Mutating an antibody Fv against a Corynebacterium exporter family protein

The target is a threonine/serine exporter family protein from Corynebacterium, possibly a single domain of it: MADNHVEFAQEANTALRFGMLLLSAGASSYRVIRAVKRCARSLGFDKADALVGFNTISCTFHHGEEFRTVSPRW

The starting Fv, with VH and VL each numbered sequentially: VH: QVQLVQSGAEMKKPGASVKVSCKASGYTFTSRLMHWVRQAPGQGLEWMGWINRYSGKTNYAQKFQDWVTMTRDTSINTAYMELRLRSDDTAVYYCARLLIDEGGLITTDWGQGTLVTVSS VL: DIQMTQSPSFLSASVGDRVTITCRASQGIDLFLAWYQQKPGKAPKLLIYAAAQLARGVPSRFGGSGSGTEFTLTISSLQPEDFATYYCQQFYDPPYTFGPGTKVEIK

Predicted complex (target, then binder):
Amino acid sequence: MADNHVEFAQEANTALRFGMLLLSAGASSYRVIRAVKRCARSLGFDKADALVGFNTISCTFHHGEEFRTVSPRW
Amino acid sequence: QVQLVQSGAEMKKPGASVKVSCKASGYTFTSRLMHWVRQAPGQGLEWMGWINRYSGKTNYAQKFQDWVTMTRDTSINTAYMELRLRSDDTAVYYCARLLIDEGGLITTDWGQGTLVTVSS
Amino acid sequence: DIQMTQSPSFLSASVGDRVTITCRASQGIDLFLAWYQQKPGKAPKLLIYAAAQLARGVPSRFGGSGSGTEFTLTISSLQPEDFATYYCQQFYDPPYTFGPGTKVEIK
């Protein structure tokens, strides 16, 4: 049970790091959002809702009834 | 040390089933998905599907949809892949997962493989 | 299903050579491409993920590039321990298919 929360956070951060790599490389916000959603699916999330700003990505990750919103900046 | 240890080699006939186990030990940070991948002798790698270790949800390649069942027992950190065998299912079967460390660096962890031989 | 191809199927090179292996996808897969090394009798080992990101513990002589449909794996200075078969895998859409492999022999 406790390990699920740690793995959830690490997987969410992984998807966001992927999105940040694309954003830093000049990808459009649309492409970054799609990539974060696709990466989240490949990690086993049910759904991911991403929002891209100038140098930030905010994303809500869903796993069953649980969700977590993560908003790293760089 | 993080390890995936699989059950031993099996010899089966077409129409029989095999259930391969994959026990995890030495856990640190890991992903929720356990993947199964097979490799026929002298051939390449073929993705079979995954199981989410927490929810039990599965995703099978369509080729295996009616033939494979993936399950897990969280109390002993073990995933299972059961396959109803056909004559061309001789292969080494691997379990695999992502490992994500504290710094977010990624690698993979693979079982040692389980040879399943289907003889007619 | 997304088909993955690799070229060459086989190559022979000397220690110290620069080696380049190509992987192609049947449709665009953005950066959703991984590279694996497999030695005889062993499970595969992840080298590169997200087309160009080095996996944990992988020597810096390995590098990846590409996006969309064409990707390369480069070994900048081939070492004796790099004798292996190399596979690409897409993780864009299930089934997460692998390429057929490139066998590298060291001479």

All structures here are predicted, and every change in binding reflects how a model rates the variant's interface, not a measurement.

Round 1. The starting design is the first template, and VH takes three mutations: F to Y at position 29, L to I at 33 and K to R at 57. VH F29 packs against target V6 and Q10, VH L33 against target L43 and G44, and VH K57 forms a salt bridge with target D46. Computed binding goes down sharply. The model cannot place the variant reliably, so there is no telling which of these conservative swaps is responsible.

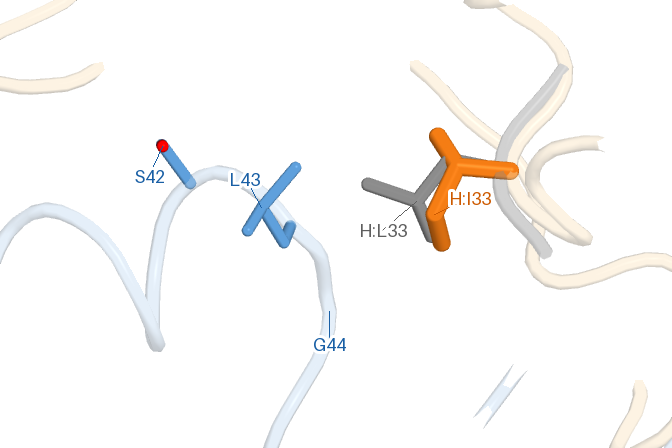
VH L to I at 33 near target S42, L43 and G44, with the variant overlaid on the template's pose (old side chain gray, new orange, target residues blue). Here and below, any dashes link polar atoms that lie close in one sampled model; the description keeps to bonds found in a majority of the models.

Round 2. VH changes F to P at position 29 and I to W at 106, and VL changes F to L at 32. VH F29 meets target V6 and Q10, VH I106 grazes target T14, and VL F32 nestles among target F18, A35, R38 and C39. Computed binding drops steeply, with no trustworthy pose. Leucine may underfill that pocket, though proline or tryptophan could also distort a loop.

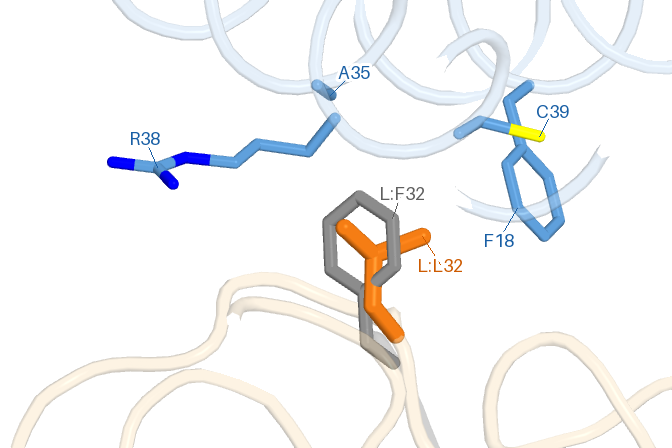
VL F to L at 32, with target F18, A35, R38 and C39.

Round 3. VH gets S to D at position 55, D to N at 101 and I to A at 106. The old residues only brush target H63, Q10 and T14, respectively. Computed binding goes down. VH N101 now packs on target T14 and the VH G104 backbone hydrogen-bonds to target R17, but VH A106 has no steady partner and VH I100 loses target E11. VH D55 lands near target D46, so repulsion between acids may contribute.

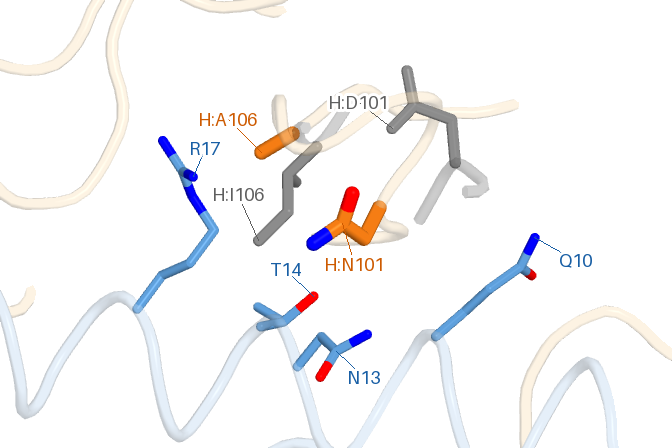
VH D to N at 101 and I to A at 106 near target Q10, T14 and R17, with the old binder overlaid on the new pose.

Round 4. The mutation is Y to F at VL position 92. The tyrosine packs and hydrogen-bonds with target R38, while its backbone bonds to target R38 and R41. Computed binding holds about level, and the template stays. Phenylalanine keeps the packing and backbone bonds, suggesting that the hydroxyl adds little.

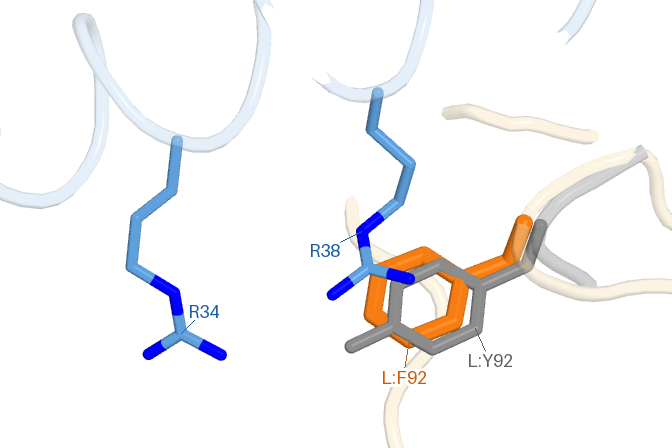
VL Y to F at 92, beside target R34 and R38.

Round 5. VL takes A to Y at position 50, which touches target F18, and Y to S at 96, which rests on target S42. Computed binding goes far down, and the docking becomes uncertain. Tyrosine may crowd a space suited to alanine, or serine may leave a gap where a ring was.

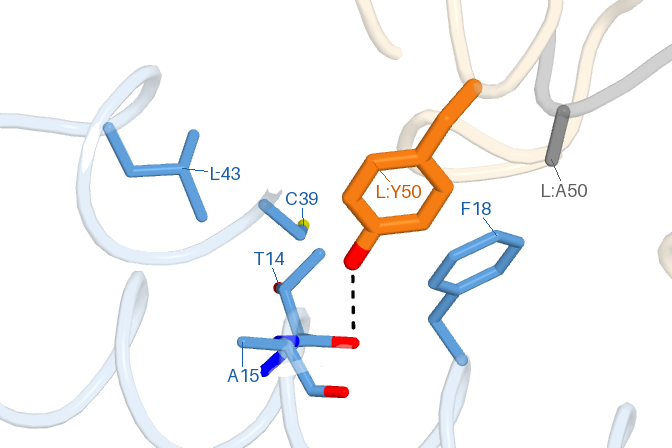
VL A to Y at 50, with target T14, A15, F18, C39 and L43.

Round 6. This round pairs Y to Q at VH position 54 with Y to L at VL 96. The first tyrosine lies against target N4 and H63, the second against target S42. Computed binding falls heavily. No dependable pose emerges, and the loss of either ring could be the cause.

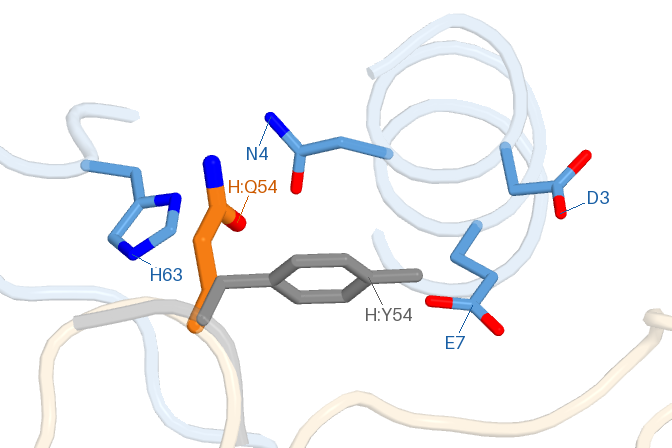
VH Y to Q at 54 near target D3, N4, E7 and H63, with the variant overlaid on the template's pose.

Round 7. The mutations are S to G at VH position 31, Y to L at VL 92 and Y to R at VL 96. The serine contacts target E11, VL Y92 engages target R38 and R41, and VL Y96 meets target S42. Down goes computed binding, by a wide margin, leaving no reliable pose. Every variant lacking VL Y96 has fared this way, which suggests its ring matters, although each carries other mutations.

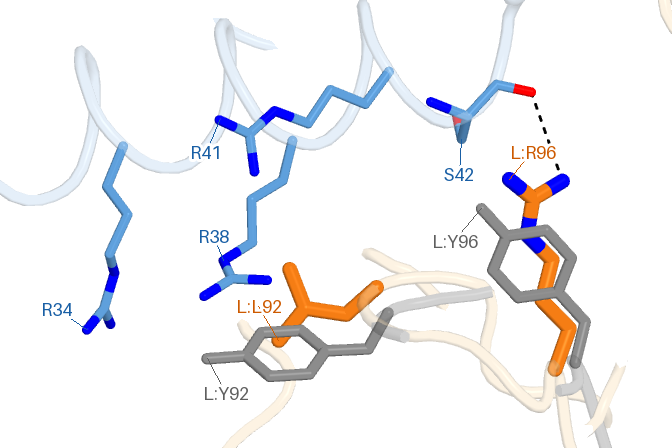
VL Y to L at 92 and Y to R at 96, with target R34, R38, R41 and S42.

Round 8. VH takes G to L at position 104 and I to R at 106, residues that skim target R17 and T14. VL takes Y to K at 92, a contact for target R38 and R41. Computed binding goes down sharply and the model settles on no pose. New positive charges near an arginine-rich surface are plausible culprits, as is lost flexibility at the glycine.

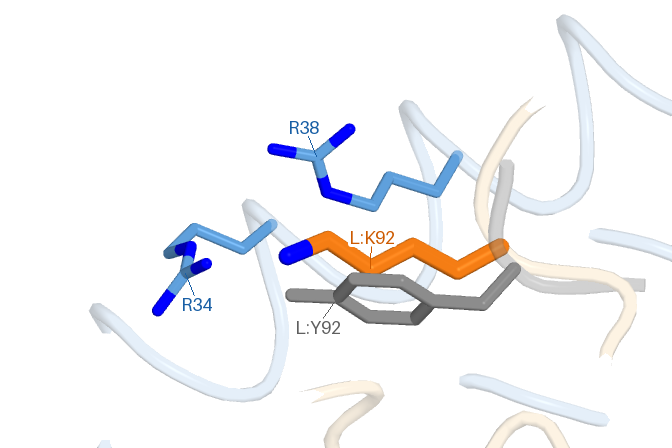
VL Y to K at 92, beside target R34 and R38.

Round 9. VL changes F to Y at position 32, the ring surrounded by target F18, A35, R38 and C39. Computed binding plunges. There is no reliable pose to inspect, but the only difference is one hydroxyl. The pocket is probably too tight or too nonpolar to accept it.

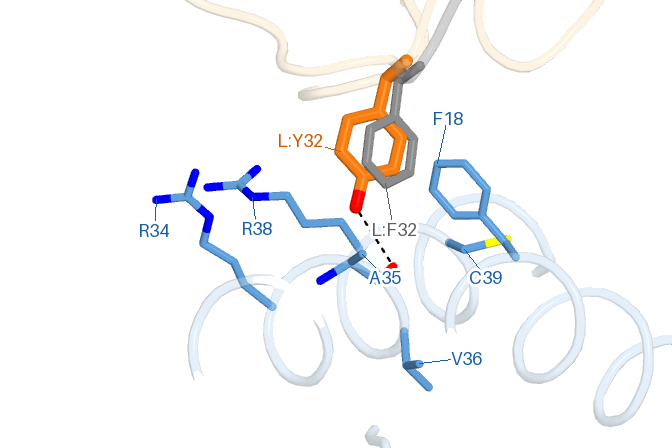
VL F to Y at 32, with target F18, R34, A35, V36, R38 and C39.

Round 10. VH takes F to W at position 29, which contacts target V6 and Q10, and Y to L at 54, which contacts target N4 and H63. Computed binding is essentially unchanged, so neither is kept. VH W29 packs on target D3 and V6, and VH L54 retains target H63. Both sites seem fairly tolerant, unless the effects cancel.

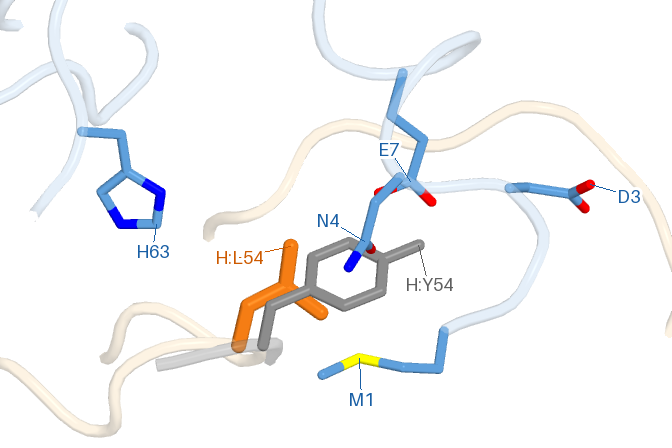
VH Y to L at 54, with target M1, D3, N4, E7 and H63.

Round 11. The mutation is Y to W at VL position 92, where the tyrosine lies on target R38 and bonds to it and target R41. Computed binding goes up, and this becomes the template. Tryptophan preserves both backbone bonds and packs against target R34 as well as R38. Its broader ring likely offers more surface to the arginines' long side chains and flat, charged tips.

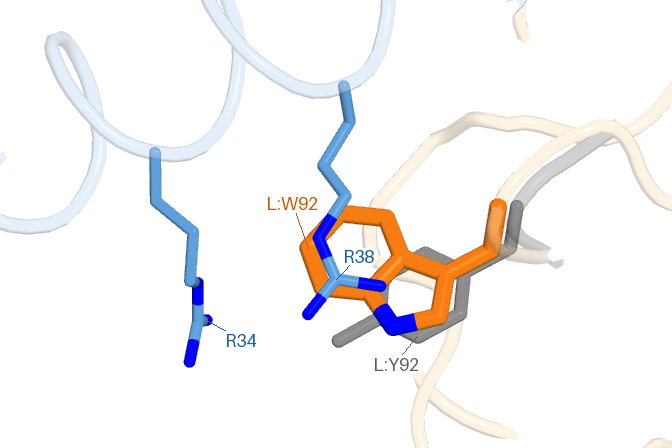
VL Y to W at 92, beside target R34 and R38.

Round 12. VL changes Q to L at position 53, which has no consistent target contact in this template. Computed binding goes down. Leucine only grazes target L21, and the contacts do not explain the decline.

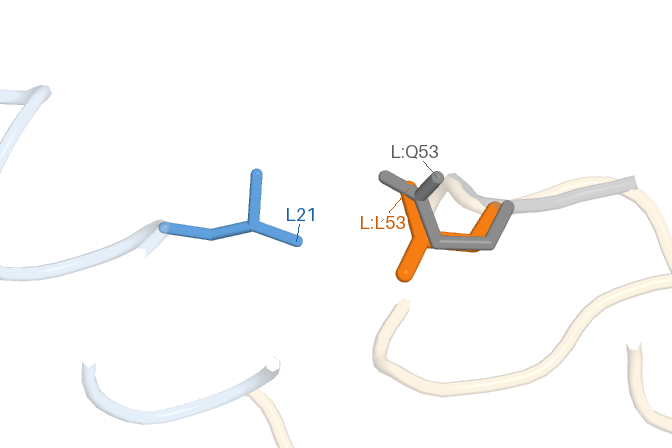
VL Q to L at 53, beside target L21.

Round 13. R to G at VH position 32 comes with L to F at VL 31. The arginine packs on target E7 and E11, forms a salt bridge and a backbone bond with E11, and hydrogen-bonds to target H63. The leucine touches target F18 and L22. Computed binding suffers a large drop, and the pose is uncertain. Losing the arginine's network is the likelier cause, though it is not tested alone.

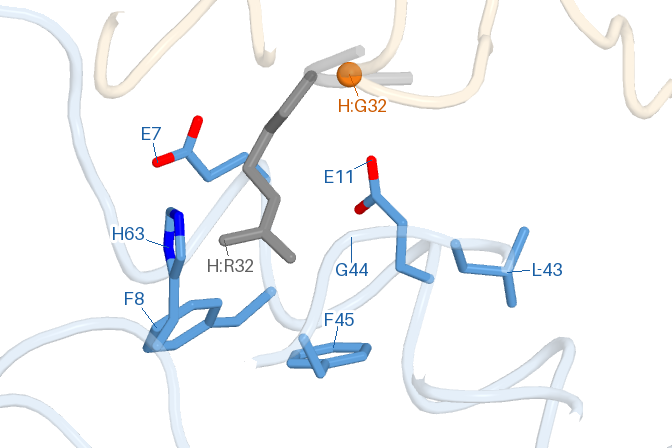
VH R to G at 32, with target E7, F8, E11, G44 and H63.

Round 14. VH takes W to A at position 50, which brushes target G44, and VL again takes L to F at 31, next to target F18 and L22. Computed binding goes down. VH A50 makes no steady contact, VL F31 keeps only target L22, and VL Y49 picks up target F18. VH R32 also stops packing on target E11. Either mutation could be shifting the fit, but a pose survives with VL F31, adding to the suspicion that round 13 suffers mainly from losing the arginine.

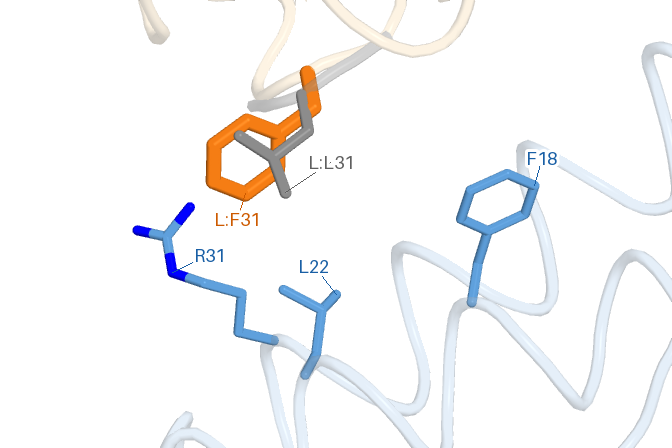
VL L to F at 31, with target F18, L22 and R31.

Round 15. VH takes F to I at position 29 and Y to R at 54, and VL takes D to E at 30. In this template VH F29 touches target Q10, VH Y54 packs on target M1, N4 and E7 and hydrogen-bonds to E7, and VL D30 pairs with target R31. Computed binding goes up, and all three enter the template. VH I29 meets target V6 and Q10. VH R54 forms a salt bridge with target E7 and hydrogen-bonds to target N4 and the A2 backbone. The longer VL E30 reaches both target R31 and R34. Better charge pairing probably outweighs a few lost contacts, including the bond from VH N52 to target H63, but no one mutation can be credited.

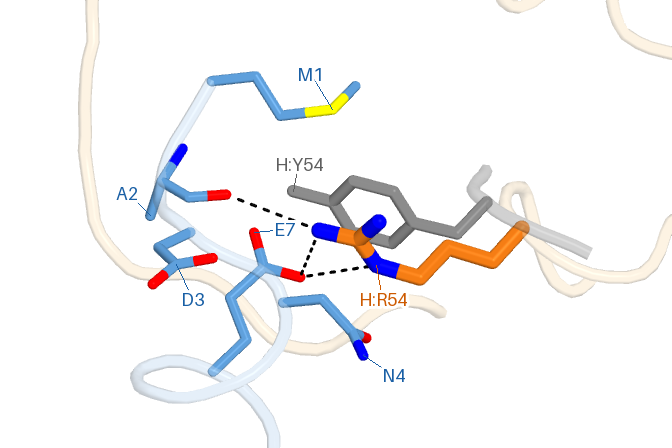
VH Y to R at 54, with target M1, A2, D3, N4 and E7.

Round 16. The mutations are S to T at VH position 31, currently hydrogen-bonded to the backbone of target L43, and L to I at VL 31, packed on target L21 and L22. Computed binding goes up, and both are kept. VH T31 now packs on target E11, VL I31 holds both leucines, and VH I100 gains target T14. Branching close to the backbone may steady the loops, though the two effects cannot be separated.

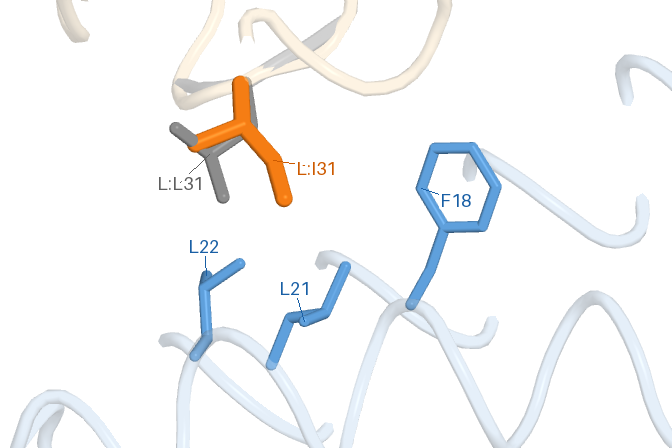
VL L to I at 31, with target F18, L21 and L22.

The round 16 design is the best overall, with a confidently predicted interface and computed binding far above the start. It carries VH I29, T31 and R54, plus VL E30, I31 and W92.

Its sequence is: VH: QVQLVQSGAEMKKPGASVKVSCKASGYTITTRLMHWVRQAPGQGLEWMGWINRRSGKTNYAQKFQDWVTMTRDTSINTAYMELRLRSDDTAVYYCARLLIDEGGLITTDWGQGTLVTVSS VL: DIQMTQSPSFLSASVGDRVTITCRASQGIEIFLAWYQQKPGKAPKLLIYAAAQLARGVPSRFGGSGSGTEFTLTISSLQPEDFATYYCQQFWDPPYTFGPGTKVEIK

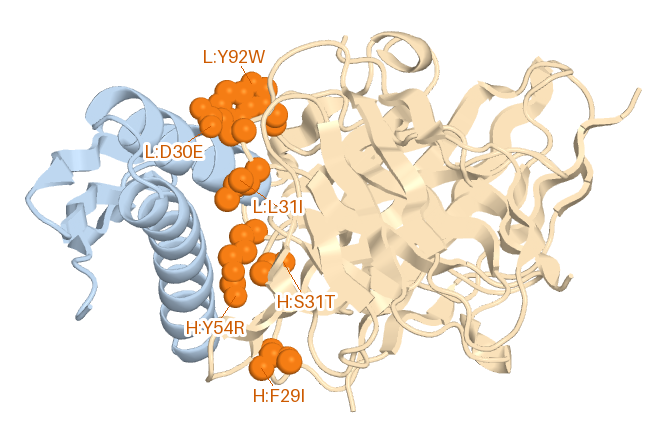
The whole final complex, target pale blue and binder pale orange, with side chains that differ from the start as orange spheres.

The predictions favor a binder that matches two oppositely charged patches and packs closely between them. Target E7, E11 and D46 suit basic side chains, supplied by VH R32, R53, R54 and K57. Target R31, R34, R38 and R41 suit the acids VL E30 and D93, along with a broad aromatic at VL 92, where tryptophan does best.

For the nonpolar surface around target F18, the model prefers phenylalanine at VL 32, flanked by VL Y49, A50 and F91. Aliphatic side chains cover the neighboring patches: VL I31 on target L21 and L22, VH L33 on target L43 and G44, and VH I100 on target Q10 and T14. VL Y96, against target S42, also looks worth keeping.

The clearest predicted penalties come from a hydroxyl at VL 32 and, less severely, leucine at VL 53. Mutations tested only in combination also argue for caution about removing VH R32 or VL Y96, enlarging VL A50, placing an acid near target D46, or pointing positive charge at the target's arginines.